Client: My target is a WYL domain-containing protein from an Armatimonadota bacterium, possibly just one domain of it.

Target sequence: MDFEKLDRELDKGKKIAVTYEYPSTIRDKATGSIYRQRTDELLDVAPERKRLFVRYKGKTPIWIEAYEVIRIEGMESKS

Starting nanobody: DVQLVESGGGLVQPGGSLRLSCAASESTFRNRVMAWYRQGPGEQRELVAVIDKDGGAVYADSVKGRFTISRDNAKNMVYLLMSNLRPEDTAVYYCNRLWKEPWGQGTQVTVSS

Here is the predicted structure of the unmutated complex.
């Protein structure tokens, strides 16, 4: 994962989509159970912590671990 | 360049309130998640509250219902309203992006009778 590229794109206000394993994204409830995939907007990155911050279901910011990420891509118009 | 300046700390009695302020450079602040952290005596710095660019906020369990994070994107300011303060909230409070060097000087909050 190229955190420096993501950092530069976020500085520019680019919309970025993150596909990750769900529902293992909550630090407070870290369960480790991973059953499904989900795609949400990237809000920010914390490279030193190897974590990403995403907008879960278009509403709630949550942490995900970098190792939970499947792919990252620029966001395009809906579908 | 100075990128982060925290202020508003002080000595307060248990149950009291304080409002912390953070001034950031535009390059630090724009389009990014901002957060408040705290570090108590002999403790590691811990995340207290996070606010995304659109105002979505998340709180540590220890402060939910007592603290409110907010931001003013026009002024590049972040705030932490602390209510019903407890002695265990005593710490140096820091504002930053998500765990990014360098850190500001912080502002001391002391909750004591």
């Amino acid at each position: 994962m190229d955190f420096e590229k993501l950092d530069r794109e976020l500085d520019k206000g680019k919309k970025i989509a993150v596909t990750y394993e769900y529902p293992s994204t909550i630090r407070d409830k870290a369960t480790g159970s991973i059953y499904r995939q989900r795609t949400d907007e990237l809000l920010d990155v914390a490279p030193e912590r190897k974590r990403l911050f995403v907008r879960y279901k278009g509403k709630t910011p949550i942490w995900i671990e970098a190792y939970e990420v499947i792919r990252i891509e620029g966001m395009e118009s809906k579908s | 360049d100075v990128q982060l300046v925290e202020s508003g700390g002080g000595l307060v009695q248990p149950g009291g309130s304080l409002r912390l302020s953070c001034a950031a450079s535009e390059s630090t602040f724009r389009n990014r998640v901002m957060a408040w952290y705290r570090q108590g005596p002999g403790e590691q710095r811990e995340l207290v509250a996070v606010i995304d660019k659109d105002g979505g906020a998340v709180y540590a369990d220890s402060v939910k219902g007592r603290f409110t994070i907010s931001r003013d994107n026009a002024k590049n300011m972040v705030y932490l309203l602390m209510s019903n303060l407890r002695p265990e909230d005593t710490a140096v409070y820091y504002c930053n992006r998500l765990w990014k060097e360098p850190w500001g000087q912080g502002t001391q909050v002391t909750v004591s009778s």

How does the nanobody sit on it?

Consultant: All structures and outcomes here are computed predictions, plausible but untested by experiment. Numbering runs sequentially along each chain.

In CDR1, Arg32 forms salt bridges with an acidic patch made of target Asp7, Asp11 and Asp44, and Arg97 of CDR3 also pairs with Asp7. Binder Val33, Leu47, Val50 and Leu98 cover a hydrophobic surface formed by target Leu43, Phe53 and Trp63. Charged CDR2 residues meet target Glu41 and Arg55, while binder Trp99 rests against target Arg49. Each variant is compared with its parent, the best design so far.

Client: What does Asn31Leu do? The asparagine hydrogen-bonds to the backbone of target Asp11 and touches Gly13.

Consultant: Predicted affinity is essentially unchanged, so the parent stays. Leucine only grazes target Leu10, Asp11 and Gly13. Its side chain cannot form the hydrogen bond, which suggests that this bond is dispensable.

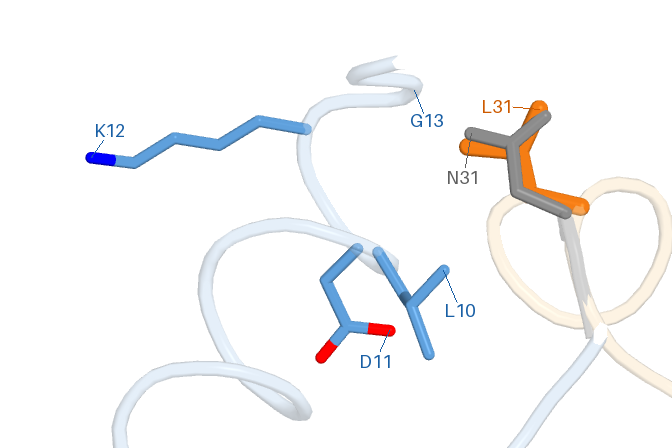
Asn31Leu, with the old side chain in gray, the new one in orange and target Leu10, Asp11, Lys12 and Gly13 in blue. These views use one predicted model apiece and draw its polar contacts as dashes; the description keeps to bonds found in a majority of the models.

Client: And Leu98Val? This CDR3 leucine lies against target Asp44, Phe53 and Trp63.

Consultant: Computed binding goes down. Valine keeps Asp44 and Trp63 but misses Phe53, probably because it is too short. Elsewhere, binder Lys100 gains a salt bridge with target Asp7, and binder Asn31 loses its hydrogen bond.

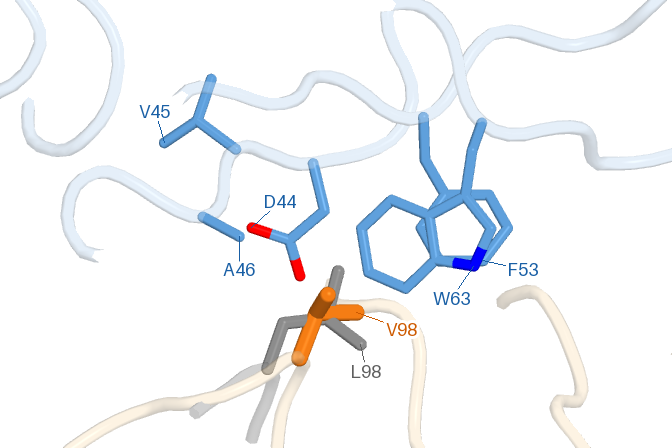
Leu98Val beside target Asp44, Phe53 and Trp63.

Client: In CDR2, Val58 touches target Pro61. How does Val58His fare?

Consultant: It is expected to hurt. Histidine still touches Pro61, so the contacts don't explain the drop. A small nonpolar side chain may simply suit this spot better.

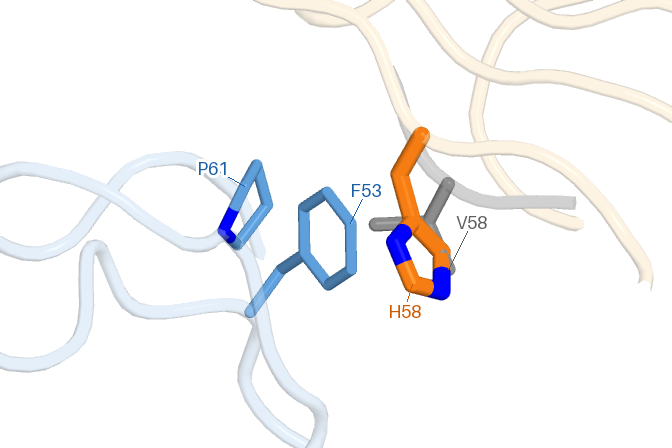
Val58His with target Phe53 and Pro61.

Client: What about Lys53His? That CDR2 lysine pairs with target Glu41 but also sits near the positive charge of target Arg55.

Consultant: Predicted affinity decreases. Histidine finds no lasting contact, and losing the salt bridge apparently outweighs any relief from repulsion. Binder Asn31 also lets go of target Asp11 and Gly13, while binder Lys100 picks up target Asp7.

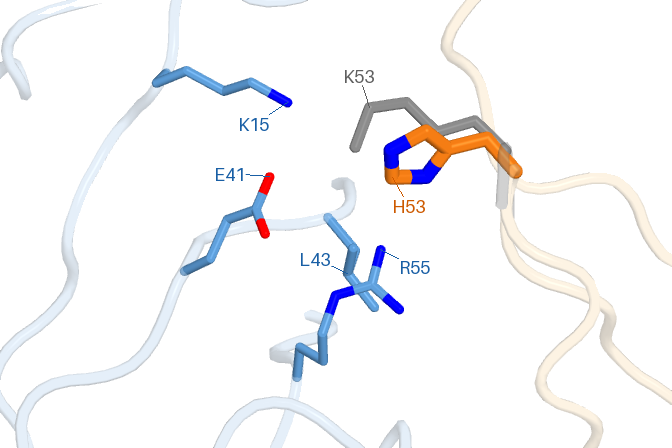
Lys53His near target Glu41, Leu43 and Arg55.

Client: Asn31Gln lengthens the side chain that meets target Gly13 and the Asp11 backbone. What happens?

Consultant: This variant is expected to be a weaker binder. Glutamine makes no stable contact with the target. Since leucine is tolerated, the missing hydrogen bond is unlikely to be the whole cause; the longer polar side chain may fit poorly.

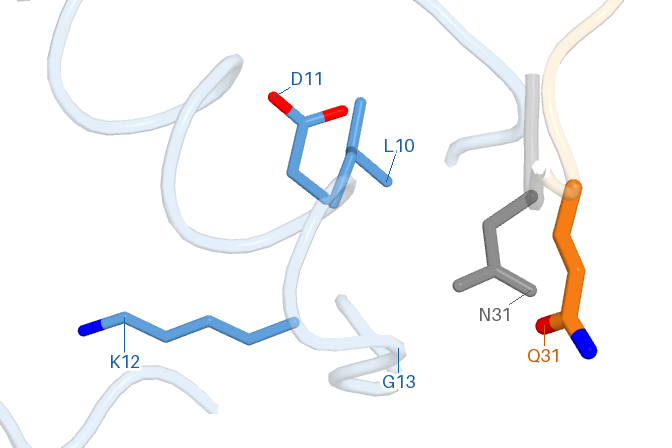
Asn31Gln alongside target Leu10 through Gly13.

Client: Arg32 bridges target Asp7, Asp11 and Asp44 and leans on Leu10. What comes of Arg32Asn?

Consultant: Computed binding falls sharply, and the nanobody can no longer be placed reliably on the target. A short, neutral amide presumably cannot replace a long, positive side chain among clustered carboxylates.

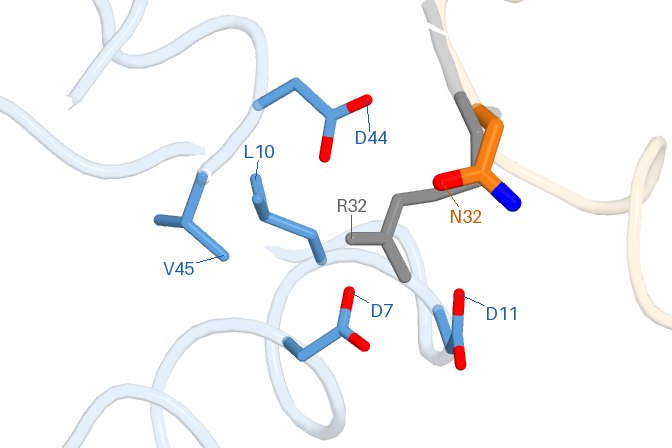
Arg32Asn facing target Asp7, Leu10, Asp11 and Asp44.

Client: And Arg97Ile, at the CDR3 arginine that pairs with target Asp7?

Consultant: It is computed to be strongly unfavorable. No dependable binding arrangement emerges, so there are no new contacts to read. Losing positive charge beside the acidic patch is a plausible cause, though isoleucine might also disturb the loop's shape.

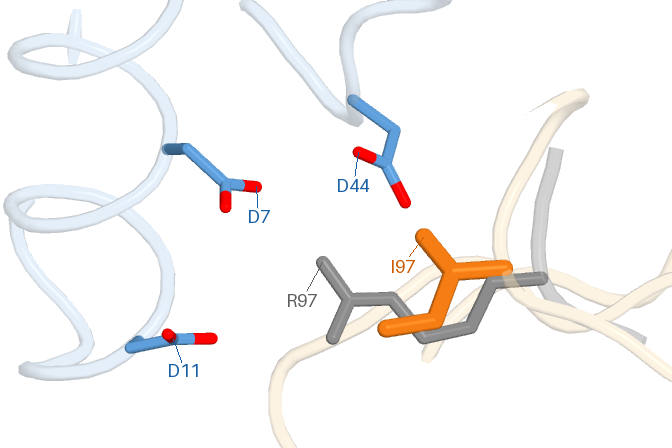
Arg97Ile with target Asp7, Asp11 and Asp44.

Client: Asp52 in CDR2 touches target Leu43 and forms a salt bridge with Arg55. What does Asp52Ile do?

Consultant: Computed binding holds about level, and the mutation is not kept. Isoleucine settles against target Phe53 and Pro61, while binder Lys53 loses both its bridge to target Glu41 and its closeness to Arg55. New hydrophobic contact may roughly repay the lost charge pairing.

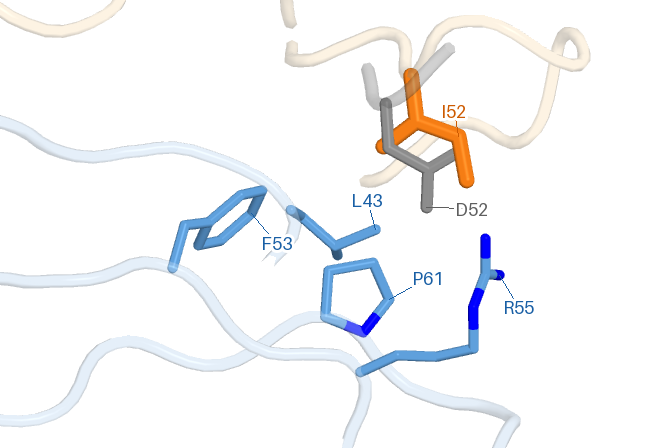
Asp52Ile among target Leu43, Phe53, Arg55 and Pro61.

Client: How about Asn31Ser/Asp54Gly? Asn31 meets target Asp11 and Gly13, and Asp54 in CDR2 pairs with target Arg55.

Consultant: Together they lower predicted affinity. Serine has no persistent contact, and glycine only brushes Arg55. Either loss could be responsible, since neither mutation appears alone.

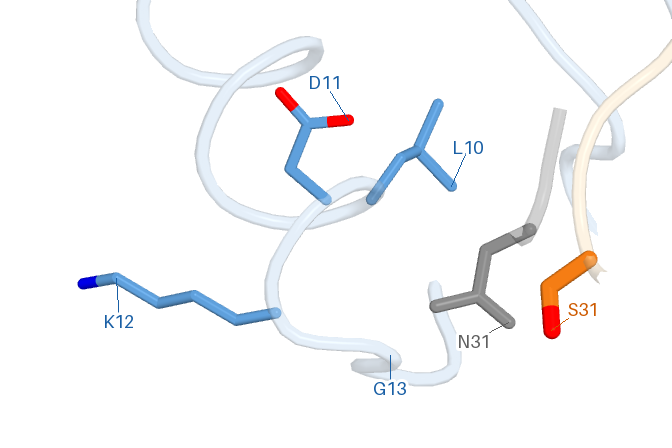
The Asn31Ser mutation near target Leu10, Asp11 and Gly13.

Client: Arg32Leu puts a hydrophobic residue where arginine meets target Leu10 and the acidic patch. What is the prediction?

Consultant: A much weaker binder is expected, with no well-defined position on the target. Leucine could in principle suit Leu10, but it offers the aspartates nothing, which suggests that arginine's polar interactions matter most.

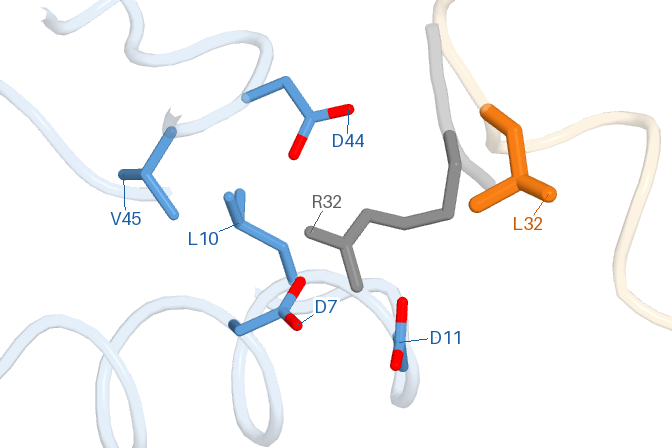
Arg32Leu beside target Asp7, Leu10, Asp11 and Asp44.

Client: Lys100 in CDR3 has no consistent target contact in the parent. What does Lys100Arg change?

Consultant: Predicted affinity increases, and this variant becomes the parent. Arg100 forms a salt bridge with target Asp7, hydrogen-bonds to the Val45 backbone and lies against Pro47. Binder Arg97 gives up its own bridge to Asp7. The charge is unchanged, so the gain probably comes from arginine's reach and its broad guanidinium group, which can engage several partners at once.

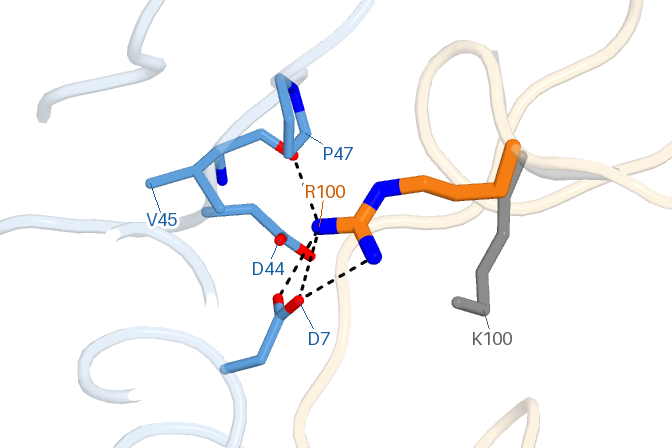
Lys100Arg with target Asp7, Val45 and Pro47.

Client: What about Arg32Ala/Gly56Gln? Arg32 holds the acidic patch, while Gly56 in CDR2 just skims target Pro61.

Consultant: Computed binding goes down steeply, and the complex has no trustworthy arrangement. That resembles the other Arg32 replacements, so losing the arginine is a likely cause, but the effect of Gly56Gln cannot be separated.

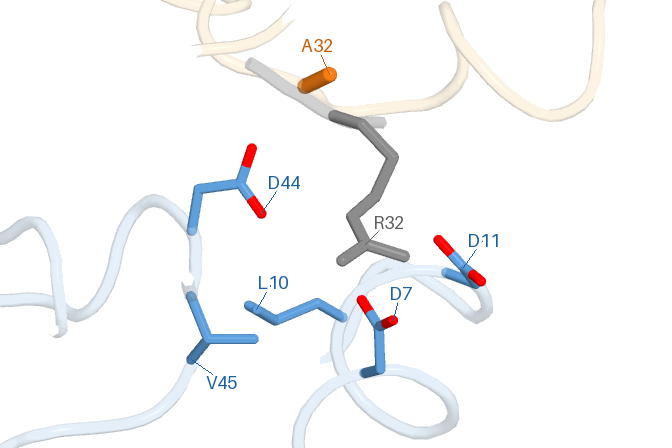
The Arg32Ala mutation facing target Asp7, Asp11 and Asp44.

Client: And Asp52Asn/Leu98Phe? Asp52 contacts target Leu43 and Arg55; Leu98 contacts target Asp44, Phe53 and Trp63.

Consultant: The pair is expected to hurt badly. Asn52 keeps Leu43 but loses the salt bridge, and binder Lys53 no longer sits near target Arg55. Phe98 retains leucine's partners and adds target Val45 and Ala46, so touching more residues is no guarantee of improvement. Crowding by the ring or the lost charge might contribute, but the contacts don't explain so large a drop.

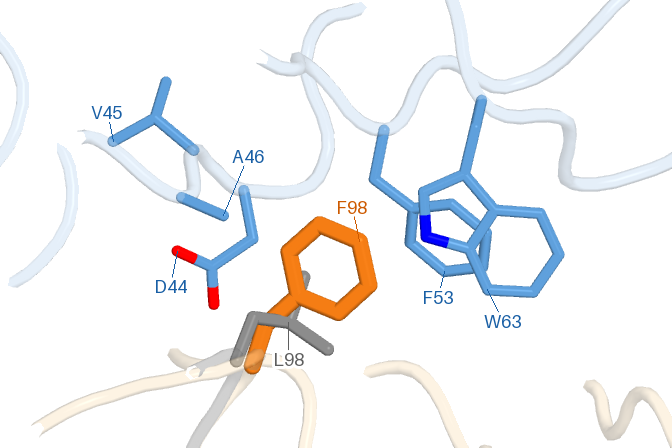
The Leu98Phe mutation among target Asp44, Val45, Ala46, Phe53 and Trp63.

Client: Arg30 in CDR1 makes only glancing contact with target Asp11. How does Arg30Tyr do?

Consultant: It is computed to be about neutral, so the parent stays. Tyrosine rests on target Asp11 and Gly13. Binder Asn31 shifts its hydrogen bond from the backbone of target Asp11 to that of Leu10, and binder Arg32 adds packing and a backbone hydrogen bond with target Asp7. The rearrangement seems to bring no net benefit.

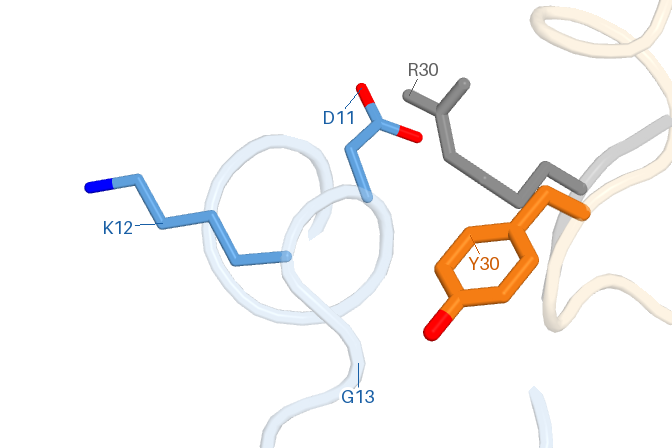
Arg30Tyr near target Asp11, Lys12 and Gly13.

Client: What does Arg100Gln do, given that the arginine engages target Asp7, Val45 and Pro47?

Consultant: Predicted affinity decreases. Glutamine retains only a faint touch on Val45. Binder Arg97 resumes its bridge with target Asp7, but that apparently cannot replace what Arg100 supplies. With lysine also inferior, this position seems to need both arginine's charge and its shape.

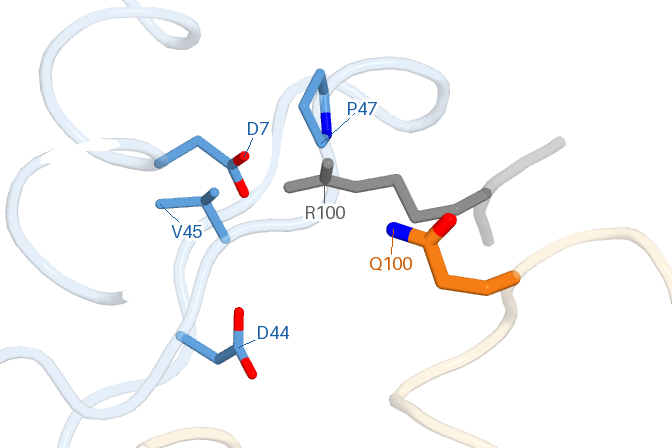
Arg100Gln beside target Asp7, Val45 and Pro47.

Client: And Asp54Tyr, at the CDR2 aspartate that pairs with target Arg55?

Consultant: Computed binding goes up, and the mutation joins Lys100Arg in the parent. Tyrosine hydrogen-bonds to target Glu41 and lies against Glu41, Leu43 and Arg55. Binder Asp52 loses its bridge to Arg55, binder Lys53 is no longer near that like charge, and binder Leu98 leaves target Phe53. An aromatic ring with a polar tip probably suits this mixed surface better than a small charged group.

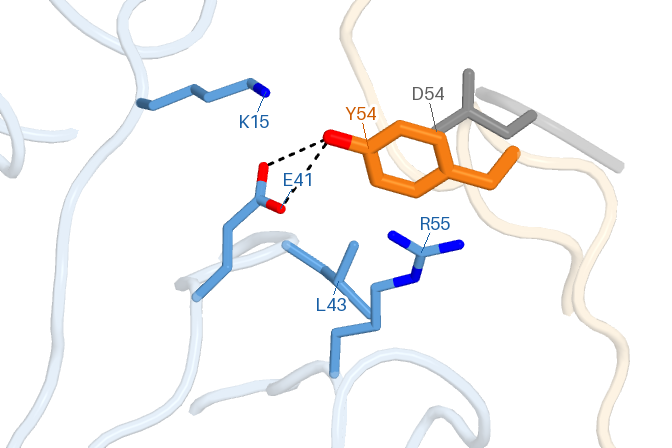
Asp54Tyr with target Glu41, Leu43 and Arg55.

Client: What about Arg32Lys/Tyr54Lys? Arg32 sits in the acidic patch, and Tyr54 covers target Glu41, Leu43 and Arg55.

Consultant: This is expected to be a far weaker binder, and its placement becomes uncertain. Lys32 keeps the charge but may not span the aspartates as arginine does, while Lys54 removes the ring and could repel target Arg55. The blame cannot be assigned to either alone.

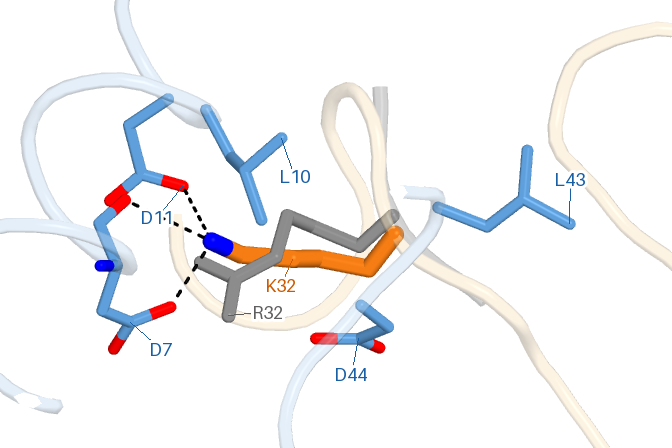
The Arg32Lys mutation near target Asp7, Asp11 and Asp44.

Client: How does Arg30Lys/Val33Ala fare in CDR1? Arg30 has no lasting contact in this parent. Val33 touches target Leu43, Asp44 and Phe53, and its backbone hydrogen-bonds to Asp44.

Consultant: The pair is computed to be favorable, and both mutations are kept. Lys30 likewise has no regular partner. Ala33 preserves the hydrogen bond and packing with Asp44 but leaves Leu43 and Phe53. Meanwhile, binder Val58 reaches target Phe53, binder Arg97 pairs with target Asp11, and binder Leu98 meets target Val45. The smaller alanine may let neighboring residues settle closer, though neither mutation can be credited separately.

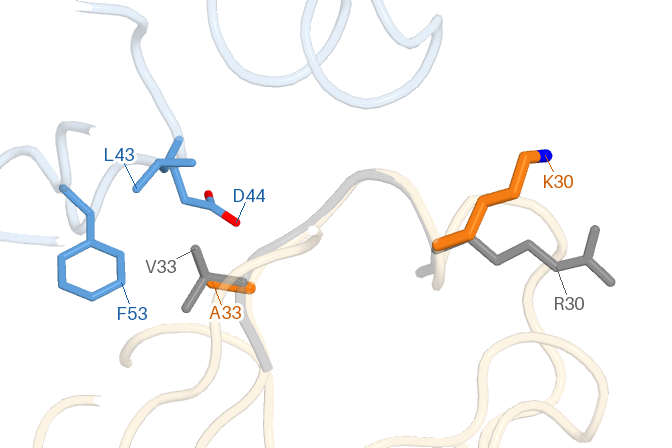
Val33Ala and Arg30Lys, with target Leu43, Asp44 and Phe53.

Client: Which design comes out best overall?

Consultant: The one carrying Arg30Lys/Val33Ala/Asp54Tyr/Lys100Arg. Its predicted binding is far better than the starting design's, and its interface is modelled with confidence.

Final sequence: DVQLVESGGGLVQPGGSLRLSCAASESTFKNRAMAWYRQGPGEQRELVAVIDKYGGAVYADSVKGRFTISRDNAKNMVYLLMSNLRPEDTAVYYCNRLWREPWGQGTQVTVSS

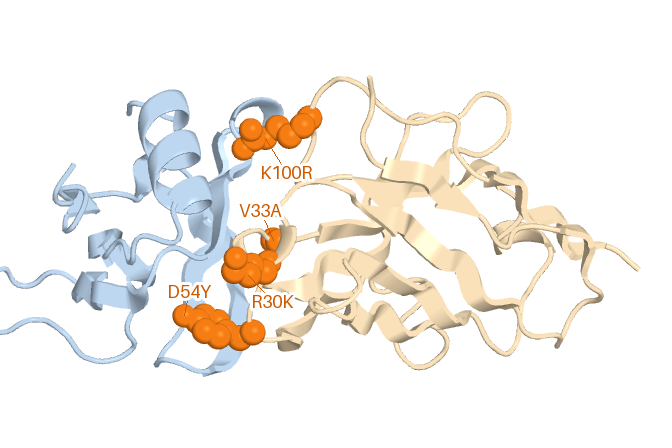
The whole final complex, with the target in pale blue, the binder in pale orange and side chains that differ from the start as orange spheres.

Client: So what does this target want from a binder?

Consultant: The predictions favor arginines at binder positions 32, 97 and 100, facing the acidic patch of target Asp7, Asp11 and Asp44. Every variant lacking Arg32 or Arg97 loses a reliable fit, and at position 100 arginine outperforms both lysine and glutamine.

Around target Phe53, Pro61 and Trp63, they favor moderately sized aliphatic side chains, Val58 and Leu98. Binder Leu47 and Val50 also cover this surface, and Trp99 meets target Arg49, although no variant probes those positions. Alanine suffices at binder position 33, at least alongside Lys30, with the backbone supplying the hydrogen bond to target Asp44.

Around target Glu41, Leu43 and Arg55, the preferred binder residues are Lys53 for its salt bridge and Tyr54 for its ring and hydroxyl. There is some latitude elsewhere, as Tyr30, Leu31 and Ile52 each leave computed binding about level.

The predictions argue against removing the interface arginines, shortening Leu98 to valine, placing histidine at 53 or 58, or putting glutamine at 31. They also disfavor Asn31Ser/Asp54Gly and, strongly, Asp52Asn/Leu98Phe, each judged only as a pair.